The surface this nanobody covers is mostly a helical stretch near the N-terminus of its target, 5-formyltetrahydrofolate cyclo-ligase from Pseudomonadota, where charged and polar side chains mingle with hydrophobic ones.

Target sequence: MCGAMISDPNLEAQKAEARLYMRDVRQSVEAPDAALKLCEMFPMELARLNPVAGYWPVGGEIDPRPLLAALAKAGREIALPRMLAREGPAKFLAWRGGEALRPDAFGVPAPPKNGRELSPMLIFVPLLAFDRAGRRLGQGGGHYDRIISLYRAHGAVAVGLAYAEQEMERVPTGGHDASLDWVITPTEAIRCHARDGLKGRG

Starting nanobody: EVQLVESGGGLVQPGGSLTLSCAASGSNLKIYVMAWYRQAPGKKRELVAGITRSGSAIYMDSVKGRFTISRDNAKNSVYLQMNSLRAEDTAVYYCAAVAPTGTVSRYWGQGTLVTVSS

Folding the sequences together gives this model.
């Protein structure tokens, strides 16, 4: 009865089951060098993009901070998101390592509200699951789908950061789900295909 | 190989509470991701709540804040505390054990009926 009962669930049900499974998988990863290996895997193709938006890792997300520090040392401006309201837009605010952070609307450490806003050209995106076509599964709030759509319209590149174990053969997604341009894991950098409809609107 | 037996279902008034239990045998629950599903008449079986091997829980939006999933690996059992019950919670509730390594395998109980009726 396994598998057969899941073969026809609607998209919401498919996403819920994938989130449960992949949260368990992510929590089980033992990769103490993962954050440093992200630095090693960071593709030279993306090195010129500036500013760079990171995130503060929560809930078992792979830690981008060593990569962000390396990019800052190489002269890139770093931003972290501040979620202003549960359904409102995020701002990306400049952050230098060691500066004090304050909780945003979701309790996540973020630069203070009065920080300098940046418009990132490279956005690191946290996720529960990804596939090689750049589909991603997040926590279900839709926040990064909105961020990717907004900033891609201005030329930004969306890069998922994940443990290799977070790969699925095919991530369940719908028409409102934004895809990634790249996924970087501790073992490889994957160049994905962006959705063609987004590219064709010149 | 794990066998799952649900209990604790019954008839309850709106606003009431029930605790569902799921007892496992034939295998140790600690190696499984555990979940509760439900199936209302004429509808597909849907995930209600899940709990990872490390104890992190997730909930569907329709039950968040009202239901609590927990596991007690020493008793080889999983629980669903259901509070503030509504008519739309009426369903057969199934316990599931999910082996998360390799190809995902799911093992199901036979279900326990919860009826919420005024």

All structures and outcomes here come from computation, not from experiment. Nanobody numbering is sequential and follows no antibody scheme. Every change is made in the binder, and each step is compared with the parent sequence, meaning the best design so far.

Step 1 puts asparagine in place of Arg53, threonine in place of Ser56 and arginine in place of Ile58, all in CDR2. Arg53 forms a salt bridge with target Asp24 and hydrogen-bonds to target Ser28, Ser56 hydrogen-bonds to target Gln27, and Ile58 rests against target Leu20 and Arg23. The variant ranks far worse and cannot be placed reliably. Losing the salt bridge may contribute, as may bringing a positive charge near target Arg23.

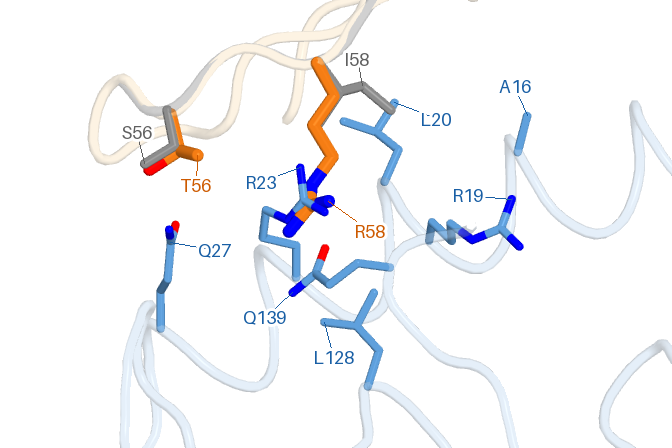
Arginine in place of Ile58 and threonine in place of Ser56, overlaid on the parent pose near target Leu20, Arg23 and Gln27, with old side chains gray, new ones orange and target residues blue. Here and below, any dashes link polar atoms that lie close in one sampled model; some don't hold up in repeat predictions, and the text doesn't count them.

Step 2 tries lysine in place of Arg53, tyrosine in place of Ser54 and valine in place of Arg106. Next to Arg53, Ser54 hydrogen-bonds to target Gln27, while Arg106 in CDR3 pairs with target Glu17. This set is strongly disfavored by the calculation, and no dependable binding mode emerges. Lysine keeps the charge but perhaps not arginine's hydrogen-bonding geometry, and valine cannot form a salt bridge.

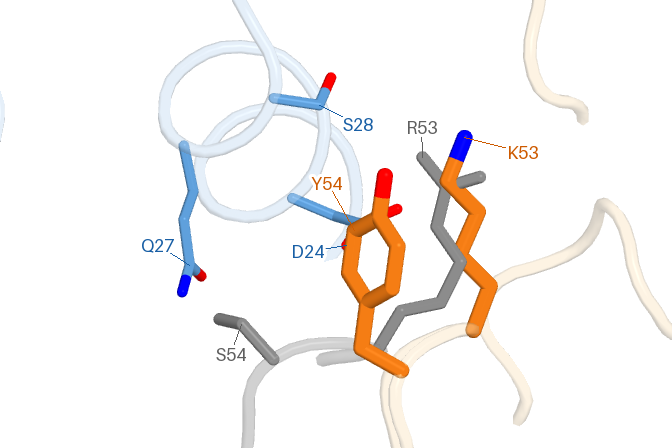
Lysine in place of Arg53 and tyrosine in place of Ser54, with target Asp24, Gln27 and Ser28.

Step 3 brings leucine in place of Gly50, which only grazes target Leu20, and tyrosine in place of Ala57, which has no consistent target contact. The CDR2 pair scores far below the parent sequence. Its placement is uncertain, so crowding by the larger side chains is only a guess.

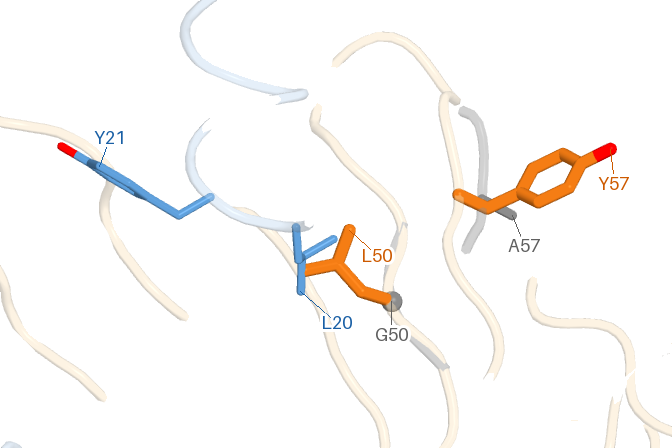
Leucine in place of Gly50 and tyrosine in place of Ala57, overlaid on the parent pose near target Leu20 and Tyr21.

Step 4 has arginine in place of Pro100 and isoleucine in place of Val104. Both original CDR3 residues lie against target Tyr21, and the Pro100 backbone hydrogen-bonds to it. The ranking is essentially unchanged, and the parent sequence stays. Both replacements still touch that tyrosine, which may offset the loss of the hydrogen bond.

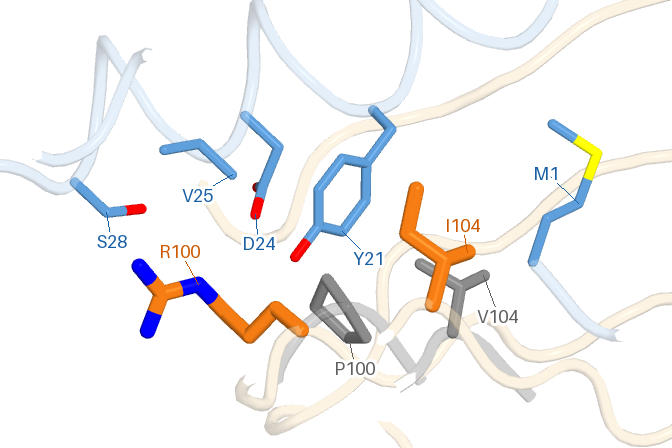
Arginine in place of Pro100 and isoleucine in place of Val104, with target Tyr21, Asp24 and Val25.

Step 5 introduces proline in place of Asn28, a CDR1 residue with no regular target partner, and lysine in place of Ser54, which hydrogen-bonds to target Gln27. The modelled interface improves greatly, and both changes are carried forward. Lys54 now lies against Gln27, while binder Met60 loses contact with target Ala16. Lysine's long chain may cover more surface and proline may stiffen CDR1, but this step cannot separate them.

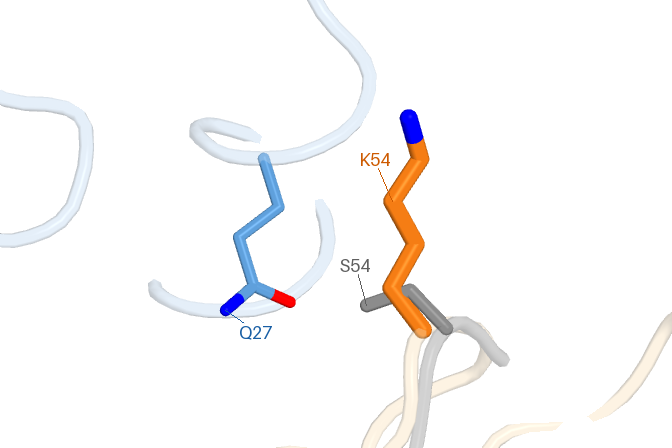
Lysine in place of Ser54, beside target Gln27.

Step 6 uses glutamine in place of Lys54, isoleucine in place of Val104 and aspartate in place of Arg106, whose target partners are Gln27, Tyr21 and Glu17 respectively. The result ranks worse. Gln54 keeps the packing and hydrogen-bonds to the Gln27 backbone, but Ile104 and Asp106 make no lasting contact. Trading a salt bridge for an acid that could repel Glu17 is a plausible cost.

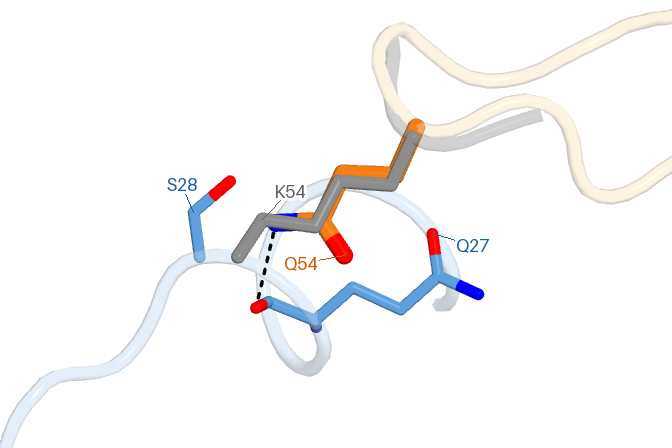
Glutamine in place of Lys54, with target Gln27 and Ser28.

Step 7 puts serine in place of Lys54, against target Gln27, and arginine in place of Gly102, a CDR3 residue without a settled contact. Here the modelled interface deteriorates sharply. Ser54 recovers its hydrogen bond and binder Met60 returns to target Ala16, while Arg102 finds no partner. Since Pro28 is still present, this suggests that lysine mattered in step 5, although losing a flexible glycine could also hurt.

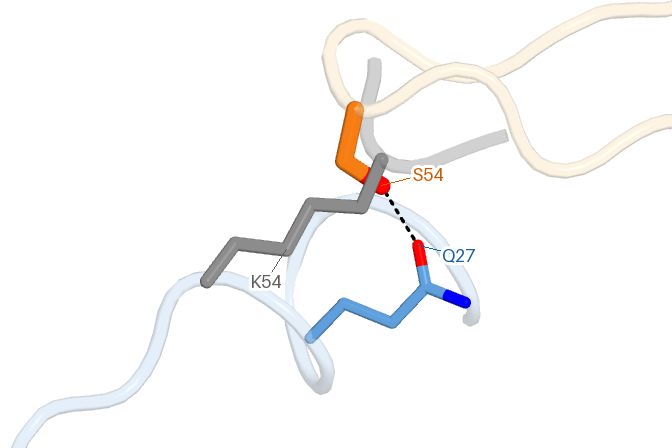
Serine in place of Lys54, next to target Gln27.

Step 8 combines aspartate in place of Ile58, arginine in place of Thr101 and arginine in place of Thr103. Ile58 touches target Leu20 and Arg23, whereas neither CDR3 threonine engages the target consistently. The combination is favored by the calculation and becomes the parent sequence. Asp58 forms a salt bridge with target Arg23, and the new arginines make no persistent contact. Charge pairing is the likeliest explanation, though it is not tested alone.

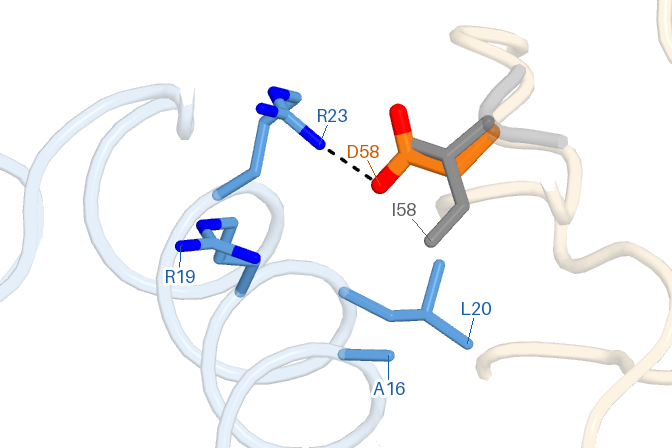
Aspartate in place of Ile58, with target Arg19, Leu20 and Arg23.

Step 9 tests isoleucine in place of Thr52 and tyrosine in place of Arg53. Thr52 sits against target Arg23 and Asp24 and hydrogen-bonds to target Gln27, while Arg53 holds target Asp24 and Ser28. The pair ranks far worse, with no trustworthy model of the complex. Removing a hydroxyl and a positive charge probably leaves this polar patch poorly matched.

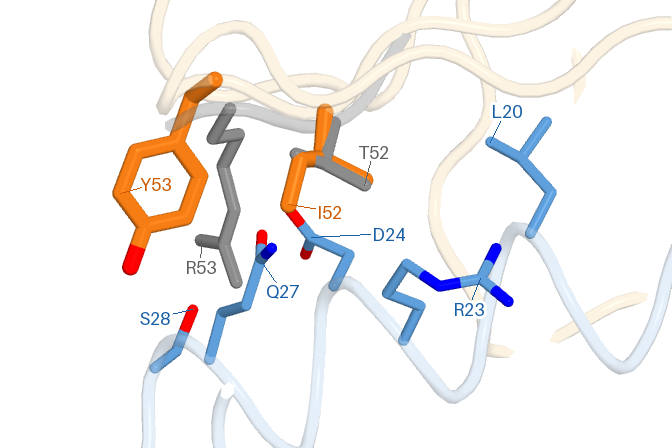
Isoleucine in place of Thr52 and tyrosine in place of Arg53, overlaid on the parent pose near target Asp24, Gln27 and Ser28.

Step 10 has isoleucine in place of Gly50, asparagine in place of Arg53 and isoleucine in place of Ser56, at positions facing target Leu20, Asp24 and Gln27 respectively. It scores far below the parent sequence, and its orientation is unresolved. Added bulk and lost polar bonds could each be responsible.

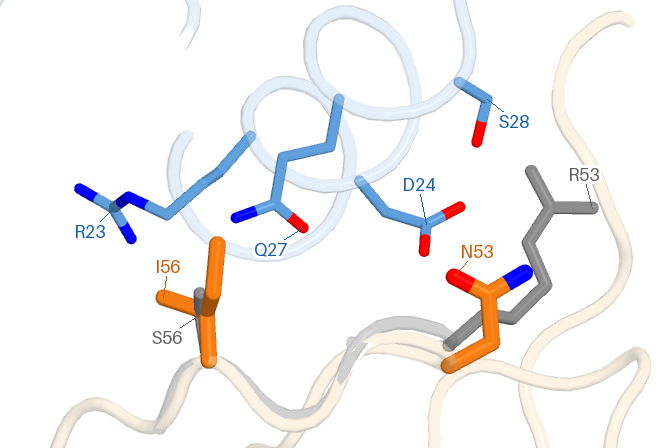
Asparagine in place of Arg53 and isoleucine in place of Ser56, overlaid on the parent pose near target Asp24 and Gln27.

Step 11 takes glutamine in place of Lys54, glutamate in place of Asp58 and isoleucine in place of Val104. By now Lys54 also hydrogen-bonds to the backbone of target Gln27, while Asp58 pairs with target Arg23 and Val104 touches target Tyr21. These changes are disfavored by the calculation. Gln54 preserves the contacts, and Glu58 keeps the salt bridge while reaching target Arg19 and Leu20, but Ile104 slips off the tyrosine. That loss may matter, though isoleucine keeps the contact in step 4, so context seems to count.

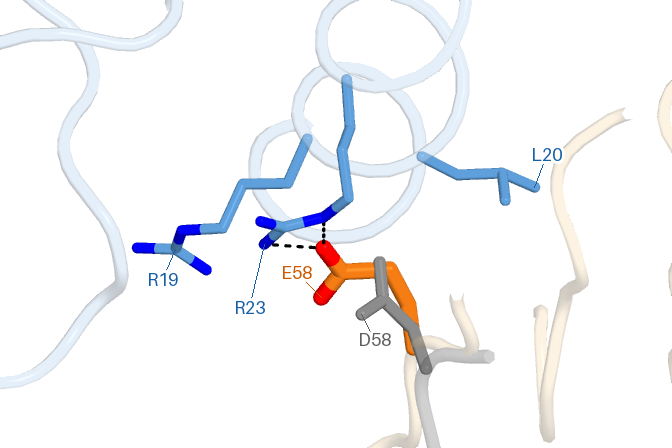
Glutamate in place of Asp58, with target Arg19, Leu20 and Arg23.

Step 12 pairs arginine in place of Gly50, which skims target Leu20, with lysine in place of Arg53, the partner of target Asp24. The design ranks far worse and has no reliable docking position. Arginine may not fit where glycine sits, and lysine may again be an imperfect stand-in.

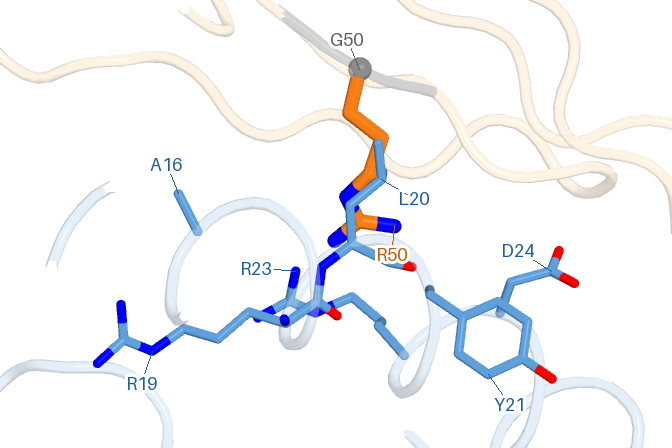
Arginine in place of Gly50, overlaid on the parent pose near target Leu20, Arg23 and Asp24.

Step 13 puts glutamate in place of Gly50, valine in place of Ser56 and serine in place of Asp58, opposite target Leu20, Gln27 and Arg23 respectively. The calculation strongly disfavors this variant and cannot settle on its placement. It presumably sacrifices a hydrogen bond and a salt bridge while pushing a charge toward a hydrophobic side chain.

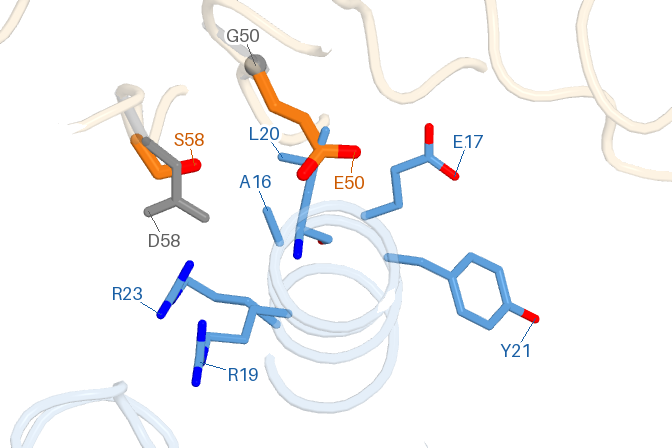
Serine in place of Asp58 and glutamate in place of Gly50, overlaid on the parent pose near target Leu20 and Arg23.

Step 14 tries glycine in place of Lys54 and arginine in place of Pro100, which pack against and hydrogen-bond to target Gln27 and Tyr21 respectively. The modelled interface deteriorates greatly. Neither replacement holds a contact, the binder shifts, Arg53 stops packing against target Asp24, and binder Val98 meets target Tyr21. Because Arg100 is tolerated in step 4, losing the lysine is the stronger suspect.

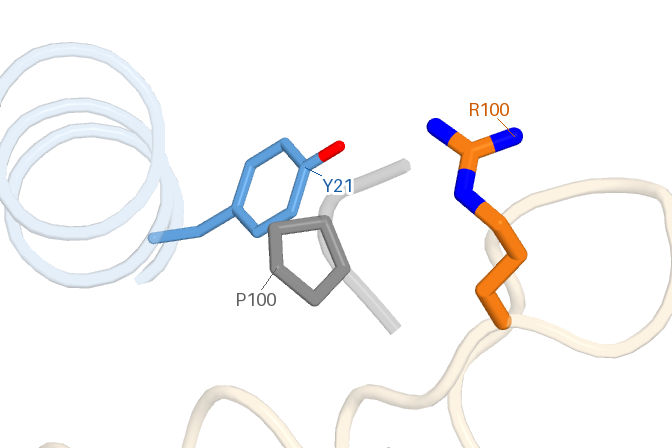
Arginine in place of Pro100 near target Tyr21, with the parent binder overlaid on the new pose.

Step 15 brings arginine in place of Thr52, threonine in place of Arg53 and isoleucine in place of Val104. The original CDR2 residues cover the patch around target Asp24, and Val104 touches target Tyr21. This scores far below the parent sequence. Arg52 hydrogen-bonds to the backbone of target Leu20 but sits close to the like charge of target Arg23, and Thr53 hydrogen-bonds to Asp24 without a salt bridge. Ile104 retains the tyrosine, but Pro100 loses it and Lys54 no longer lies against target Gln27. Poorer charge matching and these indirect losses probably outweigh the new contacts.

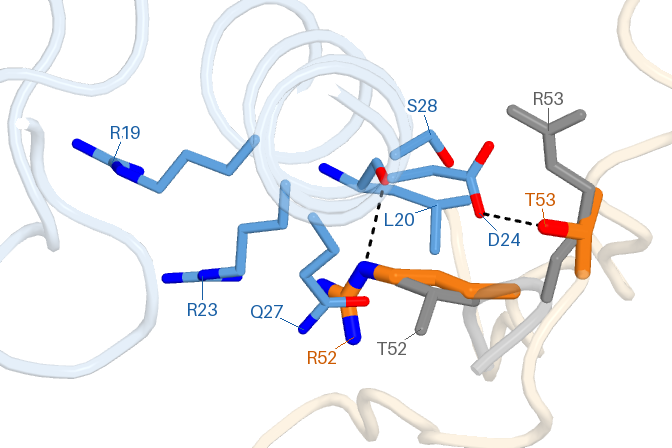
Arginine in place of Thr52 and threonine in place of Arg53, with target Leu20, Arg23 and Asp24.

Step 16 uses glutamine in place of Ile51, a CDR2 residue that brushes target Leu20, and phenylalanine in place of Pro100, on target Tyr21. The variant ranks worse. Gln51 remains marginal, and Phe100 touches the tyrosine without the backbone hydrogen bond. Step 4 loses that bond at no evident cost, so the contacts alone do not explain this result.

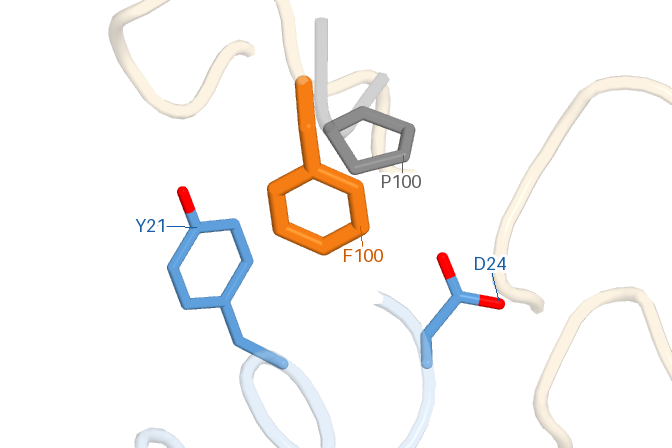
Phenylalanine in place of Pro100, with target Tyr21 and Asp24.

The best design overall comes from step 8: EVQLVESGGGLVQPGGSLTLSCAASGSPLKIYVMAWYRQAPGKKRELVAGITRKGSADYMDSVKGRFTISRDNAKNSVYLQMNSLRAEDTAVYYCAAVAPRGRVSRYWGQGTLVTVSS

It carries Pro28, Lys54, Asp58, Arg101 and Arg103, ranks far better than the start, and has a confidently predicted interface.

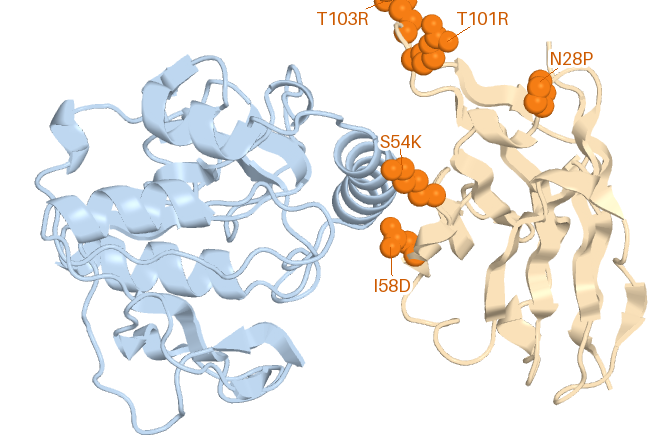
The whole final complex, with the target pale blue, the binder pale orange and side chains that differ from the start as orange spheres.

Against this target, the predictions favor a CDR2 that complements the helix's polar groups: Arg53 for target Asp24 and Ser28, Asp58 for target Arg23, and the small hydroxyl residues Thr52 and Ser56 plus the long Lys54 around target Gln27. In CDR3, they favor keeping compact, nonpolar Pro100 and Val104 on target Tyr21 and positive Arg106 opposite target Glu17. Binder Val33, Tyr37, Lys44 and Leu47 also contribute contacts but are never varied. The calculation disfavors every variant that replaces Arg53, enlarges Gly50, removes a hydroxyl at 52 or 56, or gives up Lys54. Those changes always come with others, so treat them as patterns to avoid whose individual costs remain uncertain.